# Reshaping a minibinder against a bacterial HIT domain-containing protein

The target is a HIT domain-containing protein from bacteria.

Target sequence: MEHIWAPWRIQYILGEKPEGCILCDKPAEKKDVENYILYRGKTNFIMLNSYPYNPGHLLIAPYSHVSDPGKLTEEERNEHFELISKSLEVLKKAFDPGGFNIGANIGKVAGAGIEDHFHSHIVPRWQGDTNYIPVLADLRVIPQALSDTYQMLRGKF

Starting minibinder: SWHETLSEIADYIKAGKYKEAKELIEKLKKELDNAPESDNEAYLYFMRKAASLMMEYVEEKLAQQ

Modelled complex:
């Protein structure tokens, strides 16, 4: 199984973690541009990941602060998967990736950075990206492109 | 494909072969500058950003020789 590695995530993991829950706090702040919120659904929202593995890396999260997806309501689960599908359509048009990784890390052992608030990752992928993405990450290409990526995706959902 | 080119550039950078990397980055930049308009606006933006930052890095490394 191919391992996605992001060196800037090492600094996030080793550094100070924010108090509180950013997935609760950011949607409550009504600062979507600053917080990279791309879409506010009825029960879930989509945001650009500030610590991306690859270009176009999105997070989808319910507003509800639950760690276990089994504790979500049927409505929350249904919208969550609808937004996954919509995100694939938007990212395919914007980035034309070769494919996607879709998943969640549940629990600290699985590598969850925000273990108390369930969320899904959508990661665009290209042939050979495991070879070149680490080099681009060391050169900070992906983090430097975040604001412009947000503007290019804004309004597409 | 541009991704194959990126992979070759990455291999040269990892090997410290910065002159060879620079030649491929120049080829990539020319292709990106001449790319036709595309619905994949974010993809072209990302590729151009990547090429520019890789060139800065490689030129810095060559200047240290």

All structures here are modeled, so every effect on binding is a prediction and not a measurement.

## The start of helix 3 and its neighbors

The first mutant carries N40P, Y43Q and A50L, and its predicted affinity falls. In the starting binder, loop residue N40 hydrogen-bonds to the backbone of target K93. On helix 3, Y43 shares a backbone hydrogen bond with target A94 and lies against F95 and W126, while A50 meets target L136. The mutant cannot be placed reliably, and no single mutation can be blamed. The starting design remains the template, the best design so far, from which each new mutant is made.

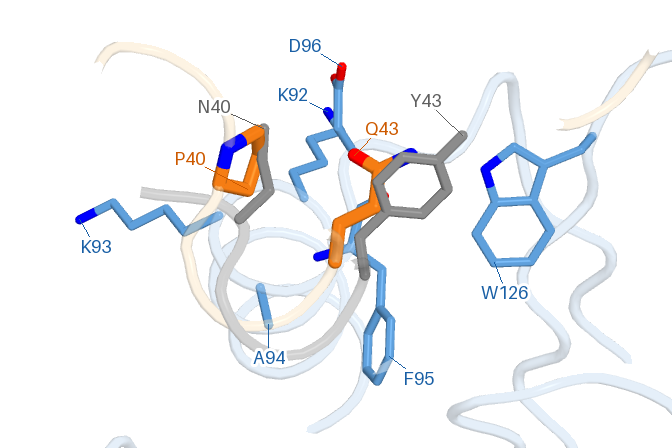
Y43Q and N40P near target K93, A94, F95 and W126, with old side chains in gray, new ones in orange and target residues in blue. Throughout, dashed lines are the polar contacts of just the one model drawn; the text follows the consensus of the predictions, so the two can differ.

With N40G, Y43R and Y45M, computed binding goes up. G40 gives up the bond to target K93, and R43 keeps target A94 and F95 but leaves W126. M45 loses the tyrosine's hydrogen bond to target D148 and settles along D148, T149 and M152. Nearby, binder K49 gains a salt bridge to target D148 and contact with A145, and binder L53 reaches target Q144. The flexible methionine may free the aspartate to pair with lysine, though no mutation is tested alone. All three enter the template.

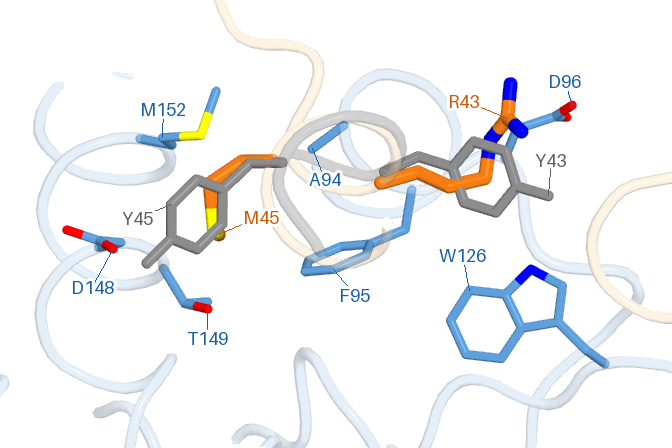
Y45M and Y43R with target A94, F95, W126, D148, T149 and M152.

Pairing A10L with A42V makes the design far less likely to bind, by the model. A10, on helix 1, rests against target Y132 and V135. A42, on helix 3, bonds to the backbone of target A94 and nestles among A94, F95 and M152. No dependable complex emerges, perhaps because one or both sites lack room for a branched side chain.

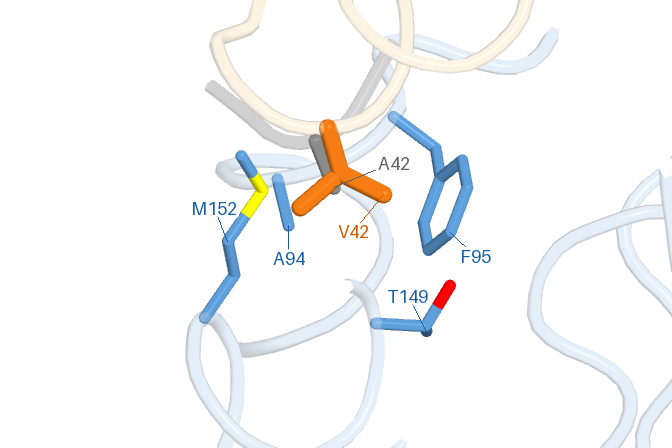
A42V among target A94, F95, T149 and M152.

A42D alone comes out behind in the prediction. Its binding mode is uncertain, but the alanine it replaces faces the nonpolar target residues A94, F95 and M152. A carboxylate there would probably shed water without gaining a good partner.

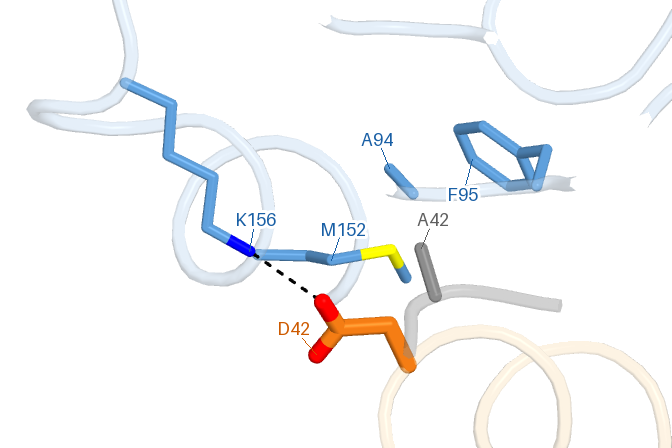
A42D beside target A94, F95, M152 and K156.

## The face shared by helices 1 and 3

Predicted affinity falls sharply with K14Q and A50R. K14, on helix 1, hydrogen-bonds to target N131, including its backbone, and leans on V135. A50 offers just a methyl group to target L136. The model finds no convincing placement for this mutant. A long, charged arginine seems ill suited to facing that leucine, although the loss of lysine may also matter.

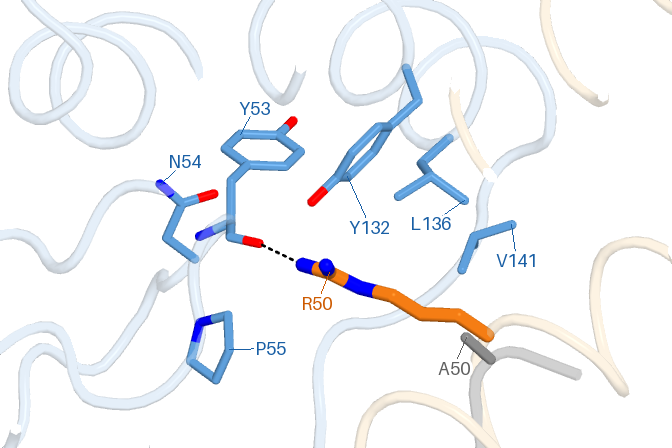
A50R near target P55, Y132, L136 and V141.

The single mutation L6H sends computed binding down. L6, on helix 1, lies against the ring of target Y132. Histidine is more polar and differently shaped, so it may cover the ring less well, but its contacts cannot be assigned with confidence.

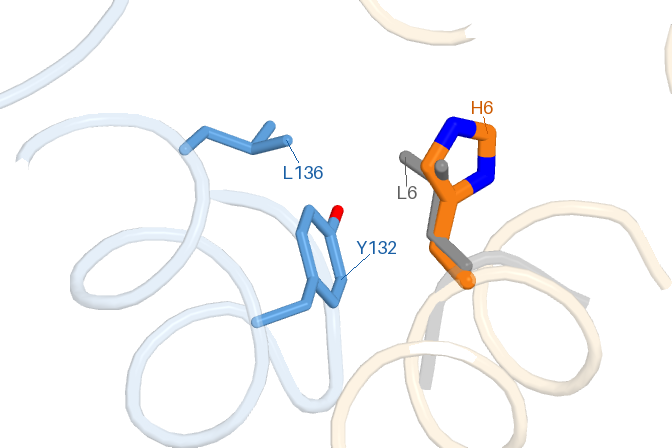
L6H beside target Y132 and L136.

A mutant combining A10L and M45V comes out far behind in the prediction. In the template, A10 sits against target Y132 and V135, and M45 stretches along target D148, T149 and M152. Without a trustworthy complex, the reasons are guesses: leucine may crowd its site, and valine is shorter than methionine and less suited to a helix.

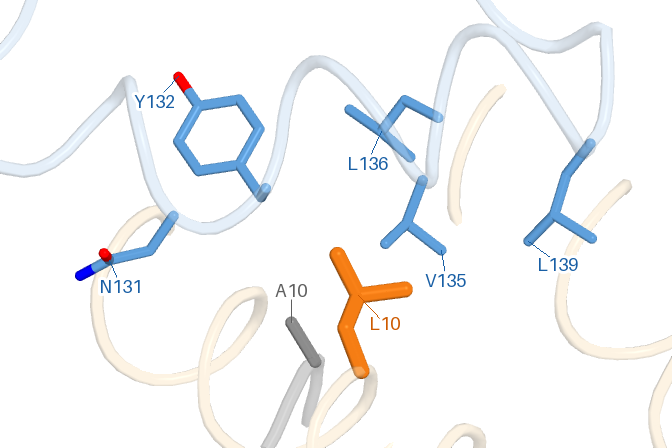
A10L with target N131, Y132, V135, L136 and L139.

K14R together with K49E leaves the design much less likely to bind, by the model. The template's K14 engages target N131 and V135, while its K49 touches target Q144 and A145 and pairs with D148. The new arrangement is unresolved. Arginine preserves the charge at position 14, whereas glutamate would face another acid, making K49E the likelier cause.

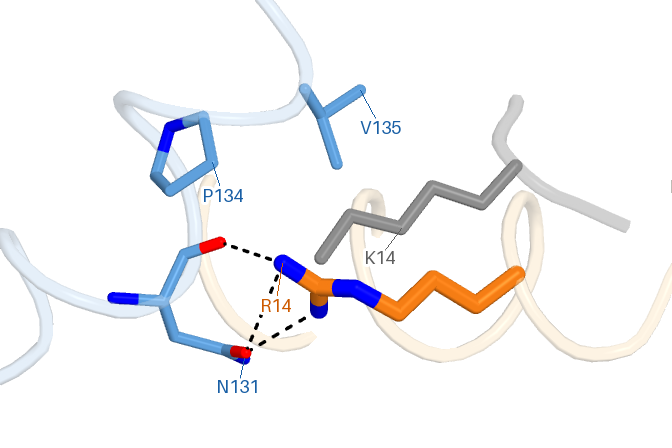
K14R near target N131, P134 and V135.

When M45R accompanies F46Y, predicted affinity falls. F46, on helix 3, occupies a hydrophobic patch formed by target P55, L136, V141 and I142, where a tyrosine hydroxyl may be hard to accommodate. Arginine could also disrupt the fit that M45 has against target T149 and M152. The model gives no firm structure to distinguish these possibilities.

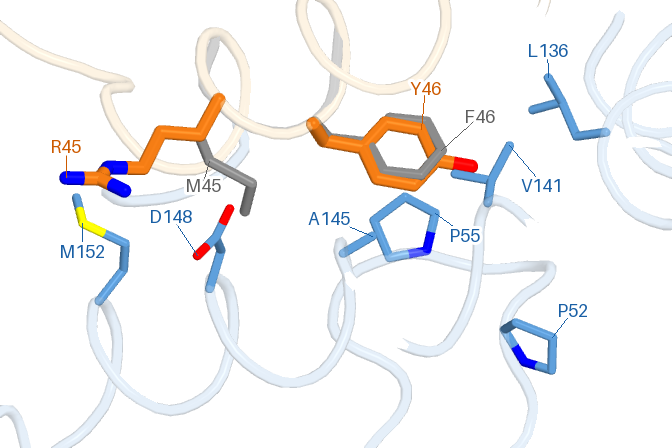
F46Y and M45R with target P55, L136, V141, D148 and M152.

Computed binding goes down with K14L alone. Leucine still touches target V135, but it cannot make the lysine's hydrogen bonds to target N131. This suggests that position 14 contributes through its polar tip and that hydrophobic contact is not a sufficient substitute.

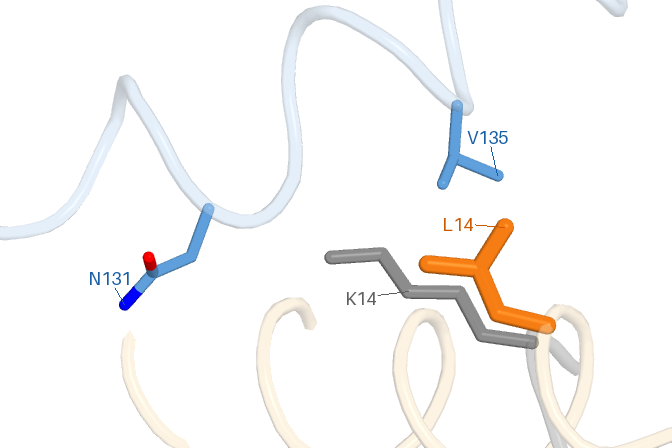
K14L beside target N131 and V135.

K14R is next paired with L53A, and predicted affinity rises sharply. R14 retains the hydrogen bonds to target N131 and now lies against that residue in place of V135. On helix 3, A53 touches target L139, where leucine reached V141 and Q144. Binder K49 shifts from target Q144 toward D148, and binder I13 draws away from target V135.

Arginine's broad hydrogen-bonding group may suit target N131, and the smaller alanine may let the helix settle differently, but their shares of the gain are unknown. Both join the template. The result also strengthens the suspicion that K49E was the trouble in the earlier K14R mutant.

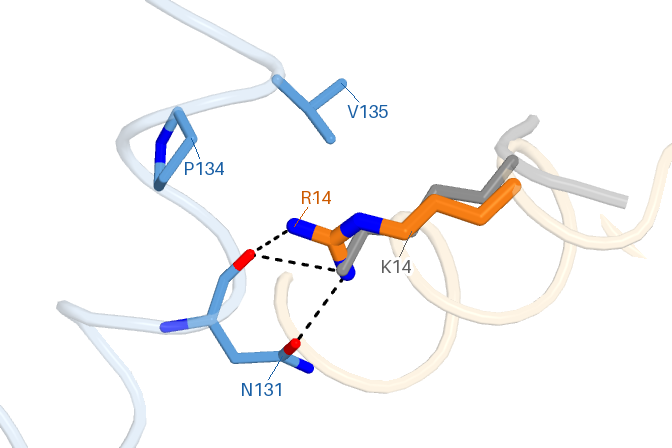
K14R with target N131, P134 and V135.

## The rim and hydrophobic center of the interface

L6M with E41A leaves computed binding essentially level. M6 keeps the contact with target Y132 and extends to L136. At the start of helix 3, E41 only grazes target A94 and M152, whereas A41 makes a backbone hydrogen bond to A94. Added contacts need not bring a predicted gain, and the template stays as it is.

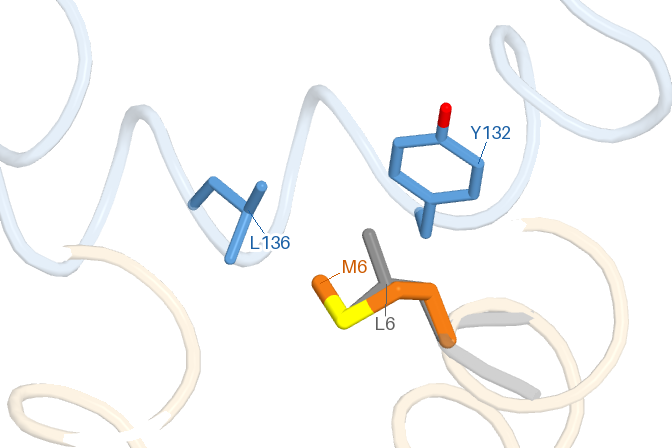
L6M near target Y132 and L136.

The combination of R43Y, M45K and F46Y finishes far behind in the prediction. Y43 regains target W126 but loses the backbone bond to A94. K45 touches only target D148, giving up the methionine's contacts with A145 and M152, and Y46 loses target L136. Binder A42 and K49 also fit less closely against target A94 and D148, respectively. Helix 3 appears less well seated overall, possibly because positions 45 and 46 both become more polar.

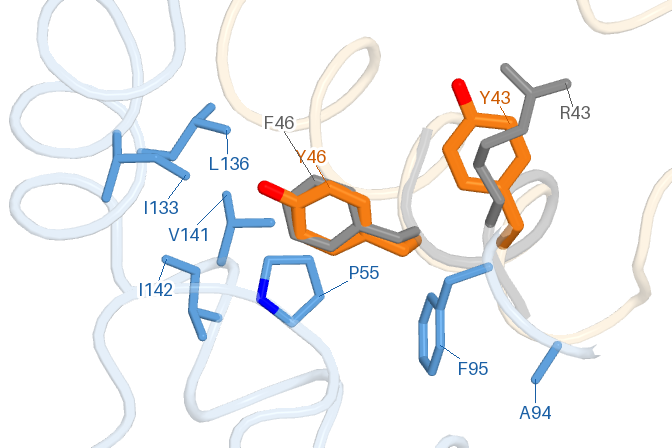
F46Y and R43Y among target P55, A94, F95, L136, V141 and I142.

With R43Y, A50F and A53W, the model rates binding as far less likely. The template's R43 meets target A94 and F95, and its A50 and A53 sit against target L136 and L139, respectively. No reliable placement is found. Large rings in place of the alanines could plausibly prop helix 3 away from the target, though R43Y may contribute too.

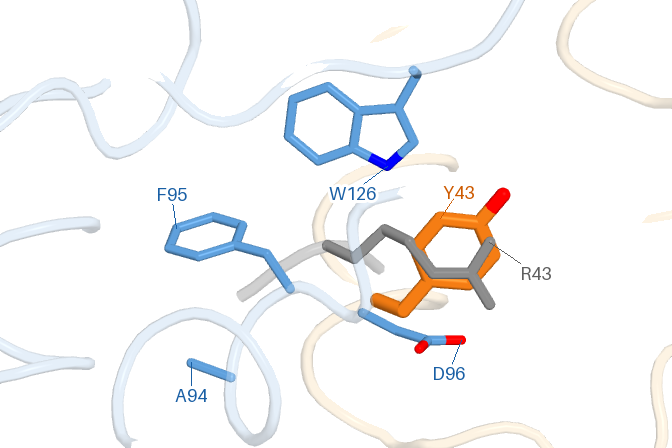
R43Y near target A94, F95, D96 and W126.

D39A, on its own, raises predicted affinity. This loop position is at the edge of the interface, where aspartate brushes target K93 and alanine brushes target D96. Such faint contacts do not explain the gain. A39 is carried into the template.

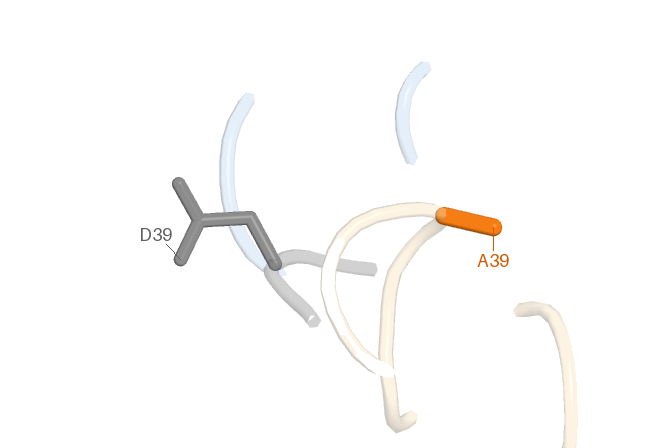
D39A, with the old binder overlaid on the new pose and no target residue near enough to draw.

## Helix 1 and the flanks of helix 3

Computed binding drops steeply for A10E, I13K and E41Q together. A10 lies against target Y132 and V135, and its helix 1 neighbor I13 just skims V135. In the current template, E41 bonds to the backbone of target A94 and touches M152. The mutant's position on the target is uncertain. Burying a charge at position 10 is a plausible cause, but the other mutations cannot be excluded.

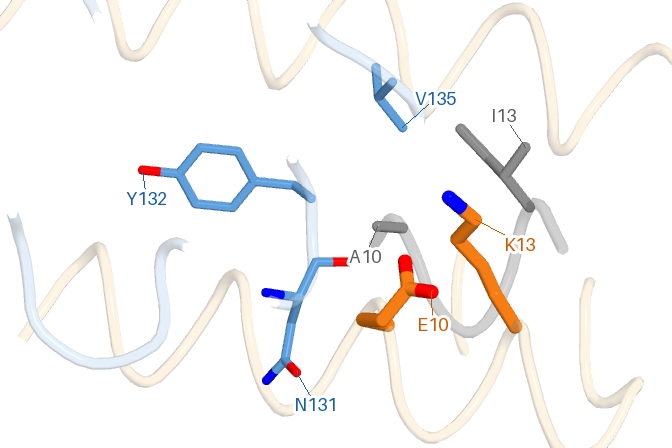
A10E and I13K beside target N131, Y132 and V135.

A mutant bearing A10L, E41P and A53M shows a large fall in predicted affinity. L10 adds target L136 to the alanine's contacts. P41 touches target A94 and M152 but, lacking an amide hydrogen, makes no backbone bond to A94. M53 reaches target V141 and Q144, whereas A53 in this template only skims L139 and V141.

Helix 1 also rearranges: binder S1, H3 and E4 gain contacts along target residues 127 to 129, while H3 loses its hydrogen bond to target W126 and S7 loses its bonds to target N131. The larger residue at position 10 may displace the helix, which would fit the poor predictions for every A10L mutant.

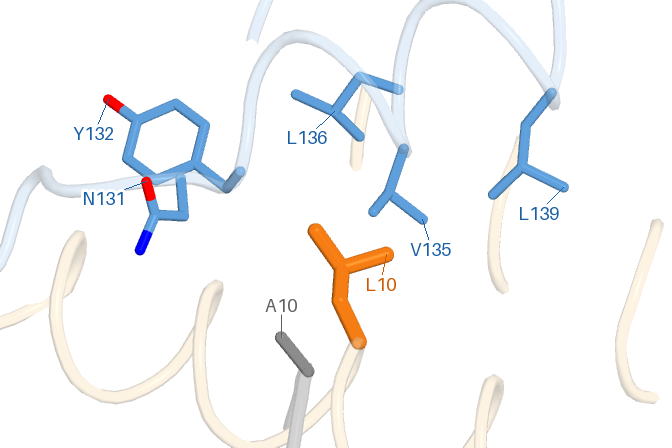
A10L among target N131, Y132, V135, L136 and L139.

R14K and A53L, which restore the starting residues, put the design far behind in the prediction. K14 still hydrogen-bonds to target N131 and touches V135, but lacks arginine's close fit against N131. L53 again presses on target V141. These modest contact changes hardly account for so large an effect, but the result supports R14 and A53 as a pair.

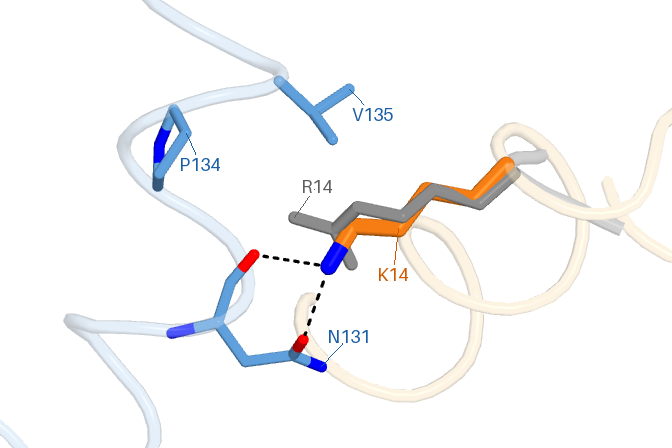
R14K beside target N131, P134 and V135.

Combining R14K, M45R and A53L also sends computed binding far below the template's. The mutations replace the arginine at target N131, the methionine along target A145, D148, T149 and M152, and the alanine near target L139. No credible complex results. Because R14K and A53L already cause a large predicted loss together, this mutant says little about M45R itself.

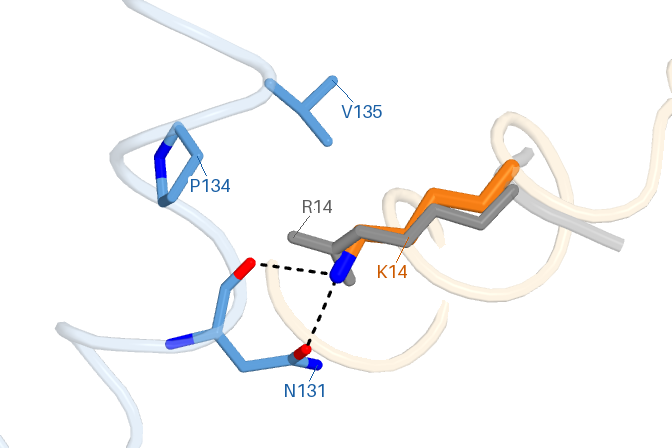
R14K with target N131, P134 and V135.

## The whole interface

The best design carries K14R, D39A, N40G, Y43R, Y45M and L53A. It comes out far ahead of the starting binder in the prediction, and its interface is modeled with confidence.

Final sequence: SWHETLSEIADYIRAGKYKEAKELIEKLKKELDNAPESAGEARLMFMRKAASAMMEYVEEKLAQQ

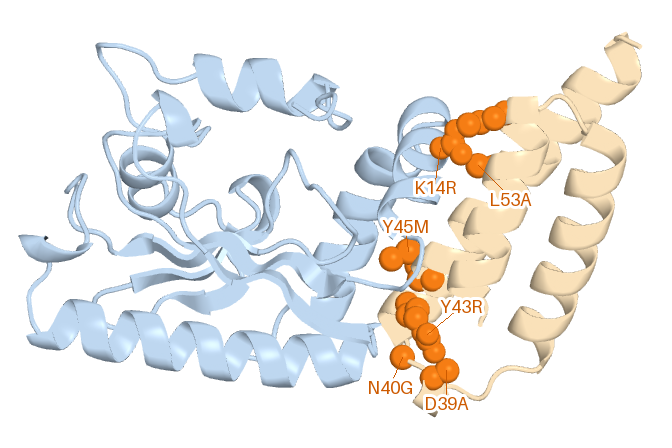
The final complex, with the target in pale blue, the binder in pale orange and side chains that differ from the start as orange spheres.

On helix 1, the predictions favor hydrogen bonds around a small nonpolar patch. Binder S7, D11 and R14 bond to target N131, and H3 bonds to target W126 and Y132. Position 6 suits leucine or methionine against target Y132, and position 10 does best as alanine. Position 14 calls for a long hydrogen-bond donor, preferably arginine paired with alanine at 53.

On helix 3, they favor phenylalanine at 46 in the target's hydrophobic patch, methionine at 45 along target M152, and small side chains at 42, 50 and 53. Binder M54 and Y57, never varied, cover target L139. The backbone of binder residues 41 to 43 bonds to target A94, while the positive R43 and K49 form salt bridges with target D96 and D148, respectively. In the preceding loop, the favored design has alanine at 39 and glycine at 40.

The clearest things to avoid, each predicted to weaken binding by itself, are histidine at 6, leucine at 14 and aspartate at 42. Combined mutants argue more tentatively against bulk or charge at 10 and 50, large residues at 53, a positive charge at 45, tyrosine at 46 and an acid at 49.